# Mutating a minibinder against Opisthorchis phosphoserine phosphatase

Target, phosphoserine phosphatase from Opisthorchis: MRGAYSILNFPSRRVHWVGKDVVQRLQNSGLHVCLVSGGFYPLVEPVAKLLNVPLENVYCNQLLFRDDGAYLGFDDTAPTCRSDGKATVVDSLIRRFQTGVIIVGDGMTDAKACPPATFFIGFGGNADRPPVRAATPYFCTTMQELLELFRSVGLVL

Starting binder, 67 residues: MSEEEKLREKLIKEAIQILRSGVGDMEDEAYERMLSFLEEIFGDDELVEEFKEYYREWKRRRRRRRR

Structure prediction before any mutation:
Amino acid sequence: MRGAYSILNFPSRRVHWVGKDVVQRLQNSGLHVCLVSGGFYPLVEPVAKLLNVPLENVYCNQLLFRDDGAYLGFDDTAPTCRSDGKATVVDSLIRRFQTGVIIVGDGMTDAKACPPATFFIGFGGNADRPPVRAATPYFCTTMQELLELFRSVGLVL
Amino acid sequence: MSEEEKLREKLIKEAIQILRSGVGDMEDEAYERMLSFLEEIFGDDELVEEFKEYYREWKRRRRRRRR
């Protein structure tokens, strides 16, 4: 399935090698994988690098420094500064890639981005949250189950 | 050392360096976002607790200097 969906917010309470394999499978199938975080680029970028997610596909917040290194604050205009900002990022991904979006996450802030995401897949590796389970028919706790759910929503992996 | 362990140490060091760069001026919100991200990635972790202790000590020393 070429370019039908972009994947947003690849979830894990812990970074695992299994997650890196899932990302690679999605990319080899022609999908765009993105990370969306309320954190800051210097902390999110090493995670993206480990997962082989391109930095242009990372959506998070900026810290501001002078040339001499003095801290100036952070840019609070990015959507990821708001608790409902993941929906705004999903809208931008739909426009950028001209695809639907699958959001994967473990919280209601992820669920609330669907719509405009086409699907919300709940990932509860160590946390099983009843509101998240109730928000979607697609819930999993392992990376293998996640791959199966991707197939059930129409991805060819 | 596993790549996850290397990432963990790298992220904690980076977070502490960011706090040092913000000497006297970093907002509590910026700290809280860094902490939330580290907790999301690593959960209850000894190095995440070390980061919390560093921030509390740094904040206490800042208050003394401003008096």

The site centred on a hydrophobic stretch of the target made of Phe40, Pro42, Leu43, Val44, Pro46 and Val47, adjoined by Leu63, Tyr71 and Phe74. The binder covered that stretch with Leu7, Leu11 and Ile18 from its first helix and Met34 and Phe37 from its second, while the loop between them reached target Tyr71.

All structures and binding changes described here were computed predictions, not measurements. Each design was compared with its parent, the best sequence up to that point.

## Design 1: E3K/E4R

The model indicated that E3K/E4R greatly weakened the interface. In the parent's first helix, Glu3 rested against target Leu50, and Glu4 grazed target Arg14 and His16. The mutant could not be placed reliably. Reversing two charges beside a basic part of the target may have caused repulsion.

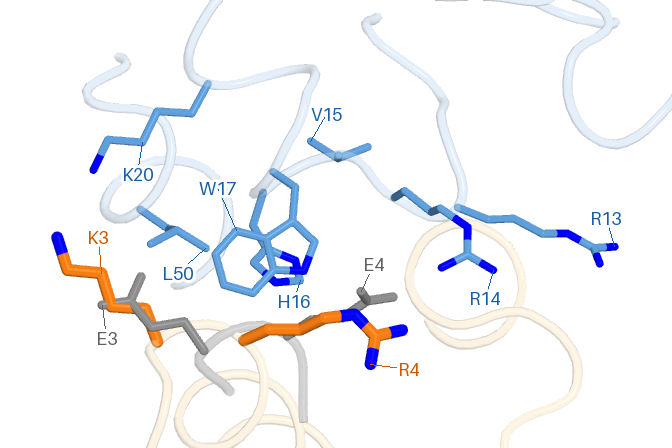
E3K and E4R near target Arg14, His16, Lys20 and Leu50, with old side chains gray, new ones orange and target residues blue. Dashes in these pictures mark polar contacts in a single prediction; the discussion ignores those that don't recur across predictions.

## Design 2: K10R/E40P

Introduced into this binder, K10R/E40P was a large setback for predicted binding. Lys10 had lain against target Pro46, and Glu40 had brushed target Arg14. No dependable binding arrangement emerged. Proline lacks the backbone hydrogen that a helix uses for bonding and may have distorted the second helix, although K10R could also have contributed.

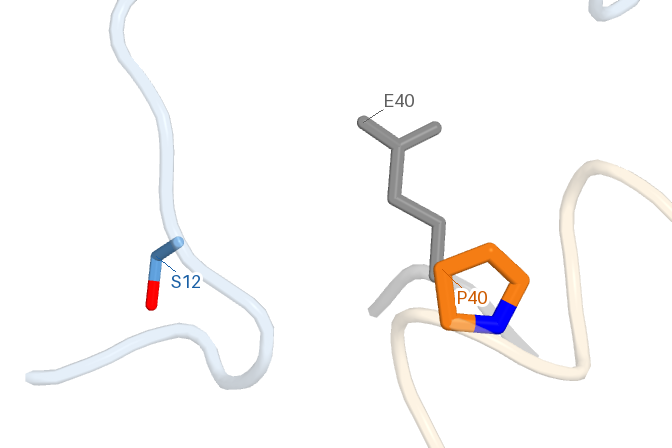
E40P near target Ser12, with the variant superimposed on the parent's pose.

## Design 3: L11V/S21N/I41L

With L11V/S21N/I41L in place, the parent was roughly matched as a predicted binder. Val11 kept the contacts with target Leu43 and Pro46. In the loop, Asn21 retained target Phe65 but lost a backbone hydrogen bond to Tyr71. Leu41 reached target His16 and Val47, while binder Phe37 lost touch with that valine. Gains and losses may have cancelled, and the parent stayed.

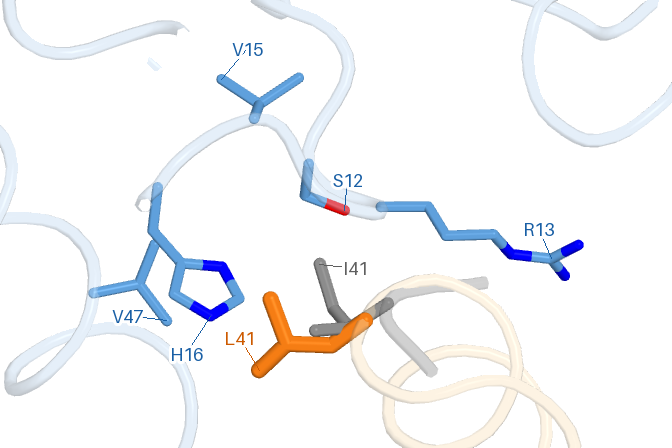
I41L among target Ser12, Arg13, His16 and Val47.

## Design 4: E29W/F42D

The modelled interface for E29W/F42D was far worse than the parent's. On the second helix, Glu29 had leaned on target Phe74, and Phe42 had only skimmed target Arg13. The mutant's position was too uncertain to interpret. Tryptophan may have been too bulky, or aspartate may have disrupted the binder's own hydrophobic packing.

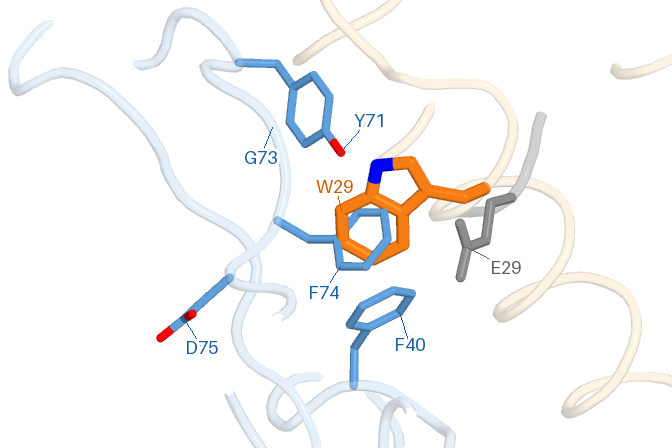
E29W overlaid on the parent's pose, near target Phe40, Tyr71 and Phe74.

## Design 5: K10E/F42W

K10E/F42W was likely a major setback, according to the prediction. It reversed the charge beside target Pro46 and enlarged the ring near target Arg13. With no trustworthy complex to inspect, the loss could not be assigned to either mutation.

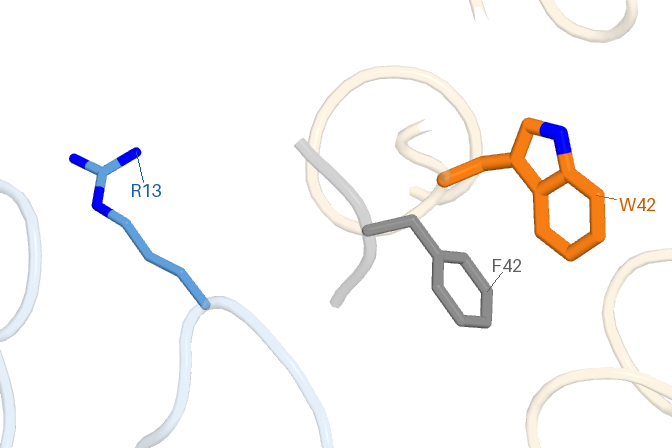
F42W beside target Arg13, with the variant laid over the parent's pose.

## Design 6: E14K/E27Y

E14K/E27Y was tried, and computed binding dropped. Glu14 had nestled against target Pro42 and Leu43, which Lys14 hardly reached. Tyr27 touched target Tyr71 but gave up the glutamate's hydrogen bond to it and its contact with Phe74. Binder Ser21 also left target Phe65, so the loss plausibly reflected loosening in several places.

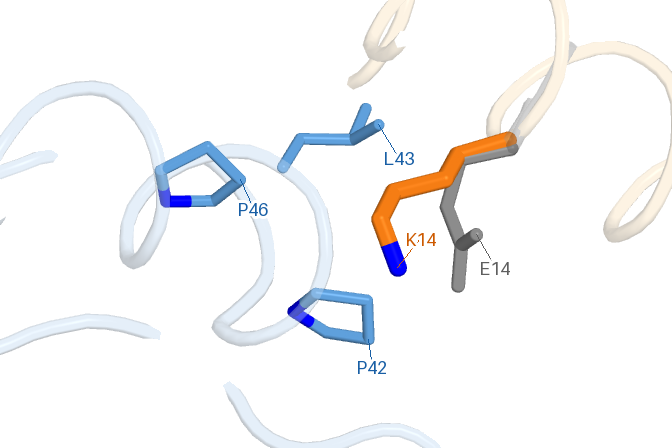
E14K beside target Pro42, Leu43 and Pro46.

## Design 7: L11V/F42D

According to the model, L11V/F42D severely weakened the interface. Leu11 had sat on target Leu43 and Pro46, and the mutant found no convincing placement. Since L11V had been tolerated in design 3, F42D was the likelier cause. Phe42 scarcely met the target, so its role may have been to support the binder's fold.

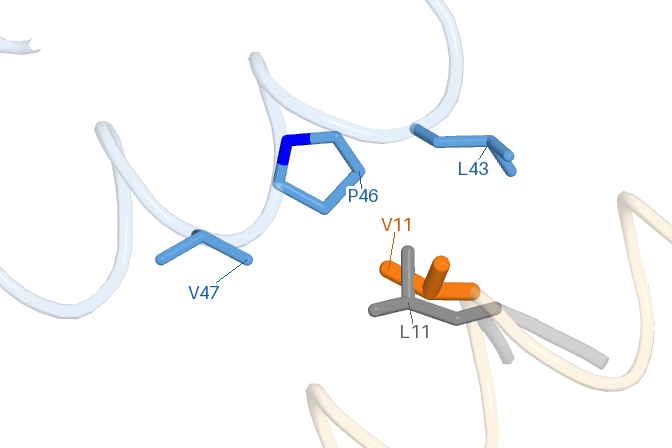
L11V superimposed on the parent's pose, beside target Leu43, Pro46 and Val47.

## Design 8: V23E/E40D

In this binder, V23E/E40D was an improvement for predicted binding, and it became the parent. Loop position 23 had no stable target contact before or after. Position 40 traded a glancing contact with target Arg14 for equally faint ones with Arg13 and Asn126. The contacts did not explain the gain.

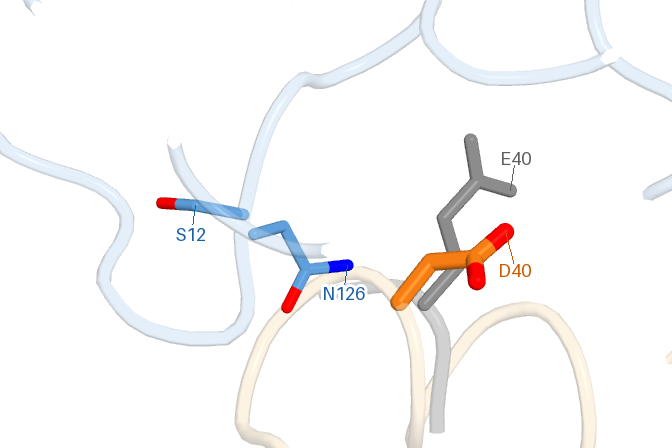
E40D near target Ser12 and Asn126.

## Design 9: E29V/R33L

Set against E29V/R33L, the parent remained by far the better predicted binder. Arg33 had lain across target Phe40 and Cys81 and hydrogen-bonded to the backbones of Gly38 and Cys81, while Glu29 touched target Phe74. A leucine side chain cannot make those bonds, but the mutant had no reliable placement, and either change could have been responsible.

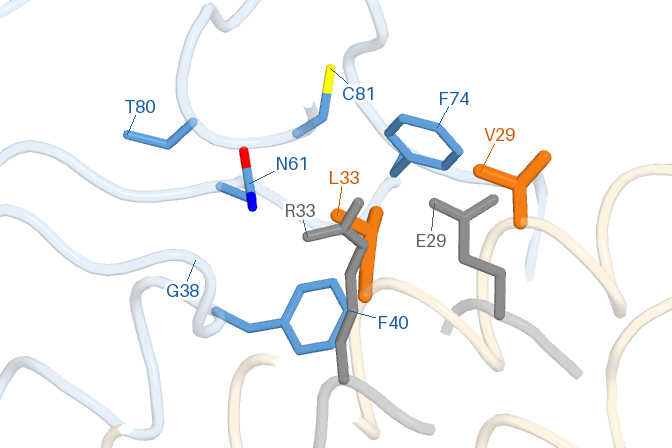
R33L and E29V near target Gly38, Phe40, Phe74 and Cys81.

## Design 10: E14R/M26R/A30I

The computed interface for E14R/M26R/A30I was better than the parent's, and all three mutations were carried forward. Where Glu14 had simply touched target Pro42 and Leu43, Arg14 hydrogen-bonded to the Pro42 backbone and formed a salt bridge with Glu45. Position 26 moved from target Tyr71 to Phe74 and gained a salt bridge with Asp76. Ile30 kept alanine's contacts with target Phe40 and Phe74 and added Leu63, Tyr71 and Gly73.

Binder Glu23 also paired with target Arg66, although binder Glu27 lost its contacts. Complementary charges and fuller hydrophobic packing probably helped, but their shares could not be separated.

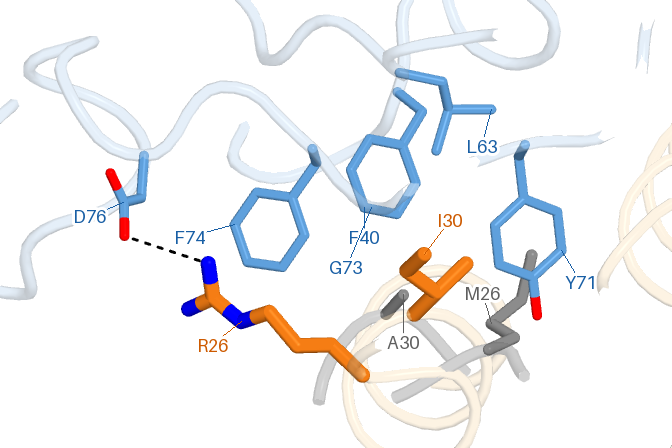
A30I and M26R among target Phe40, Leu63, Tyr71, Phe74 and Asp76.

## Design 11: E4R/E29N

E4R/E29N was predicted to be a large setback. Position 4 shifted from target His16 to Trp17, and the shorter Asn29 almost lost target Phe74. Binder Arg26 also let go of target Phe74 and Asp76. Both mutated positions had featured in earlier losses, suggesting that one or both glutamates mattered.

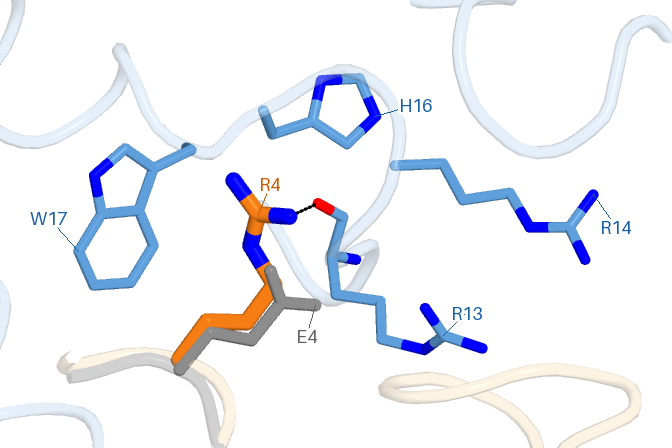
E4R near target Arg13, Arg14, His16 and Trp17.

## Design 12: E29A/F37I

When E29A/F37I was tried, modelled binding fell steeply. Phe37 had spanned target Gly39, Leu43, Val44 and Val47, and Glu29 had met target Phe74. No well-defined complex resulted. The smaller side chains may have left too much of this hydrophobic surface uncovered.

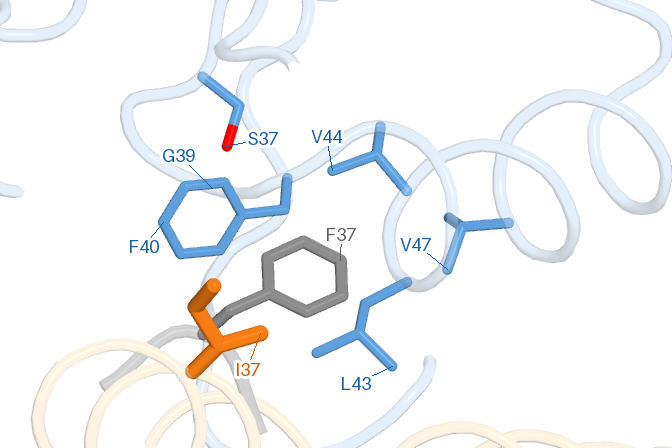
F37I among target Gly39, Leu43, Val44 and Val47.

## Design 13: G22Y/G24V

The model indicated that G22Y/G24V strengthened the interface, making it the new parent. Both loop glycines had only grazed target Tyr71. Tyr22 remained peripheral, but Val24 settled against the ring and binder Asp25 gained a hydrogen bond to that tyrosine, while Glu23 lost its salt bridge to target Arg66. Replacing flexible glycines may also have steadied the loop.

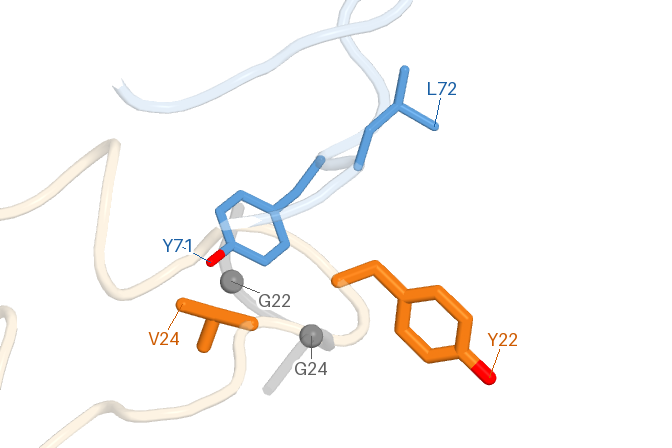
G24V and G22Y beside target Tyr71 and Leu72.

## Design 14: S21H/R26K/F51L

Introduced together, S21H/R26K/F51L dealt predicted binding a heavy setback. His21 made less contact with target Tyr71 than serine had, and binder Val24 and Asp25 lost that residue too. Lys26 kept target Phe74 but, despite its positive charge, lost the Asp76 salt bridge. Position 51, in the third helix, had no steady target contact, so any effect there was presumably indirect.

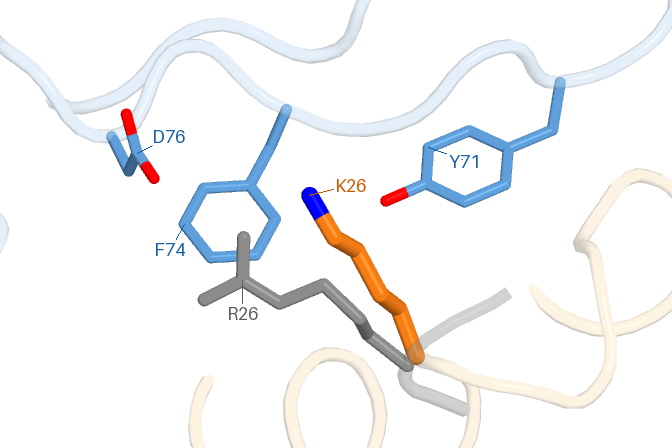
R26K near target Tyr71, Phe74 and Asp76.

## Design 15: E29Y/D40Y

Compared with E29Y/D40Y, the parent was still expected to bind better. Tyr29 stayed on target Phe74, and Tyr40 reached target Asp106 and Asn126, where aspartate had held no stable contact. However, the Asp25 hydrogen bond, the Arg26 salt bridge and the contact of Ile30 with target Leu63 disappeared. These losses may have outweighed the new contacts.

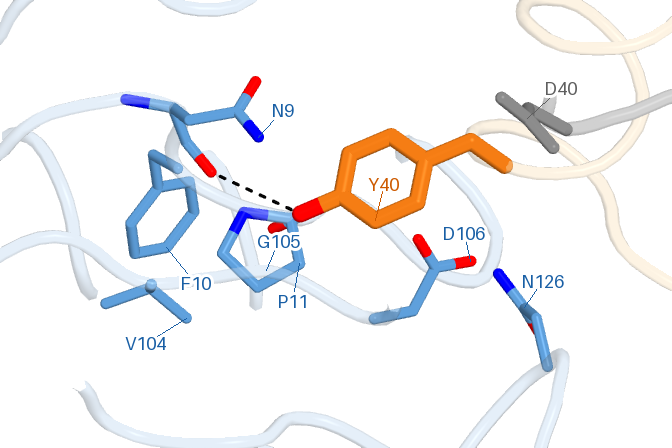
D40Y near target Pro11, Asp106 and Asn126.

## Design 16: Y22L/R33I

The predicted interface for Y22L/R33I was about equal to that of the parent, which was retained. Leu22 closed on target Tyr71 as binder Val24 left it. Ile33 kept target Phe40 and Phe74 but lost the hydrogen bond to Cys81. That bond therefore seemed dispensable here, a reason not to blame design 9 on arginine removal alone.

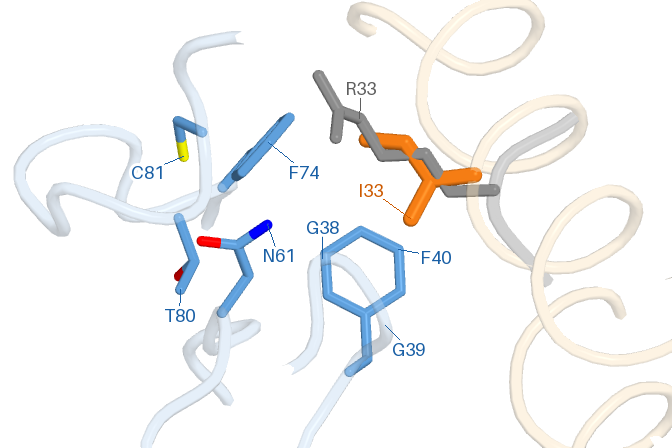
R33I among target Phe40, Phe74 and Cys81.

## The final design

Design 13 was the best overall. It carried E14R/G22Y/V23E/G24V/M26R/A30I/E40D and was predicted to bind far better than the start, with a confidently modelled interface.

Final sequence: MSEEEKLREKLIKRAIQILRSYEVDREDEIYERMLSFLEDIFGDDELVEEFKEYYREWKRRRRRRRR

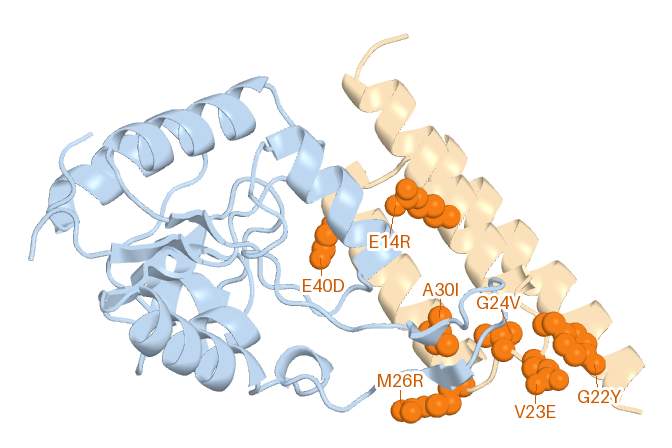
The final complex, with the target pale blue, the binder pale orange and side chains that differ from the start as orange spheres.

## What this target wants from a binder

The predictions favored a hydrophobic centre, with binder Leu7, Leu11, Ile18, Met34, Phe37 and Ile41 covering the target from Phe40 to Val47, and Ile30 fitting among target Phe40, Leu63, Tyr71 and Phe74. Around it, they favored arginines at binder positions 14 and 26, facing target Glu45 and Asp76, and a loop offering target Tyr71 both a nonpolar side chain and a hydrogen bond. These gains came in groups, so no single mutation earned the credit. Alternative aliphatic side chains were tolerated at binder positions 11, 33 and 41 in particular combinations.

The predictions disfavored every design that replaced binder Glu4, Lys10, Glu29 or Phe42, although none was changed alone. With the same caveat, they argued against proline in the second helix, a smaller residue at position 37, and added contacts that came at the expense of the loop's bonds to target Tyr71 and Asp76.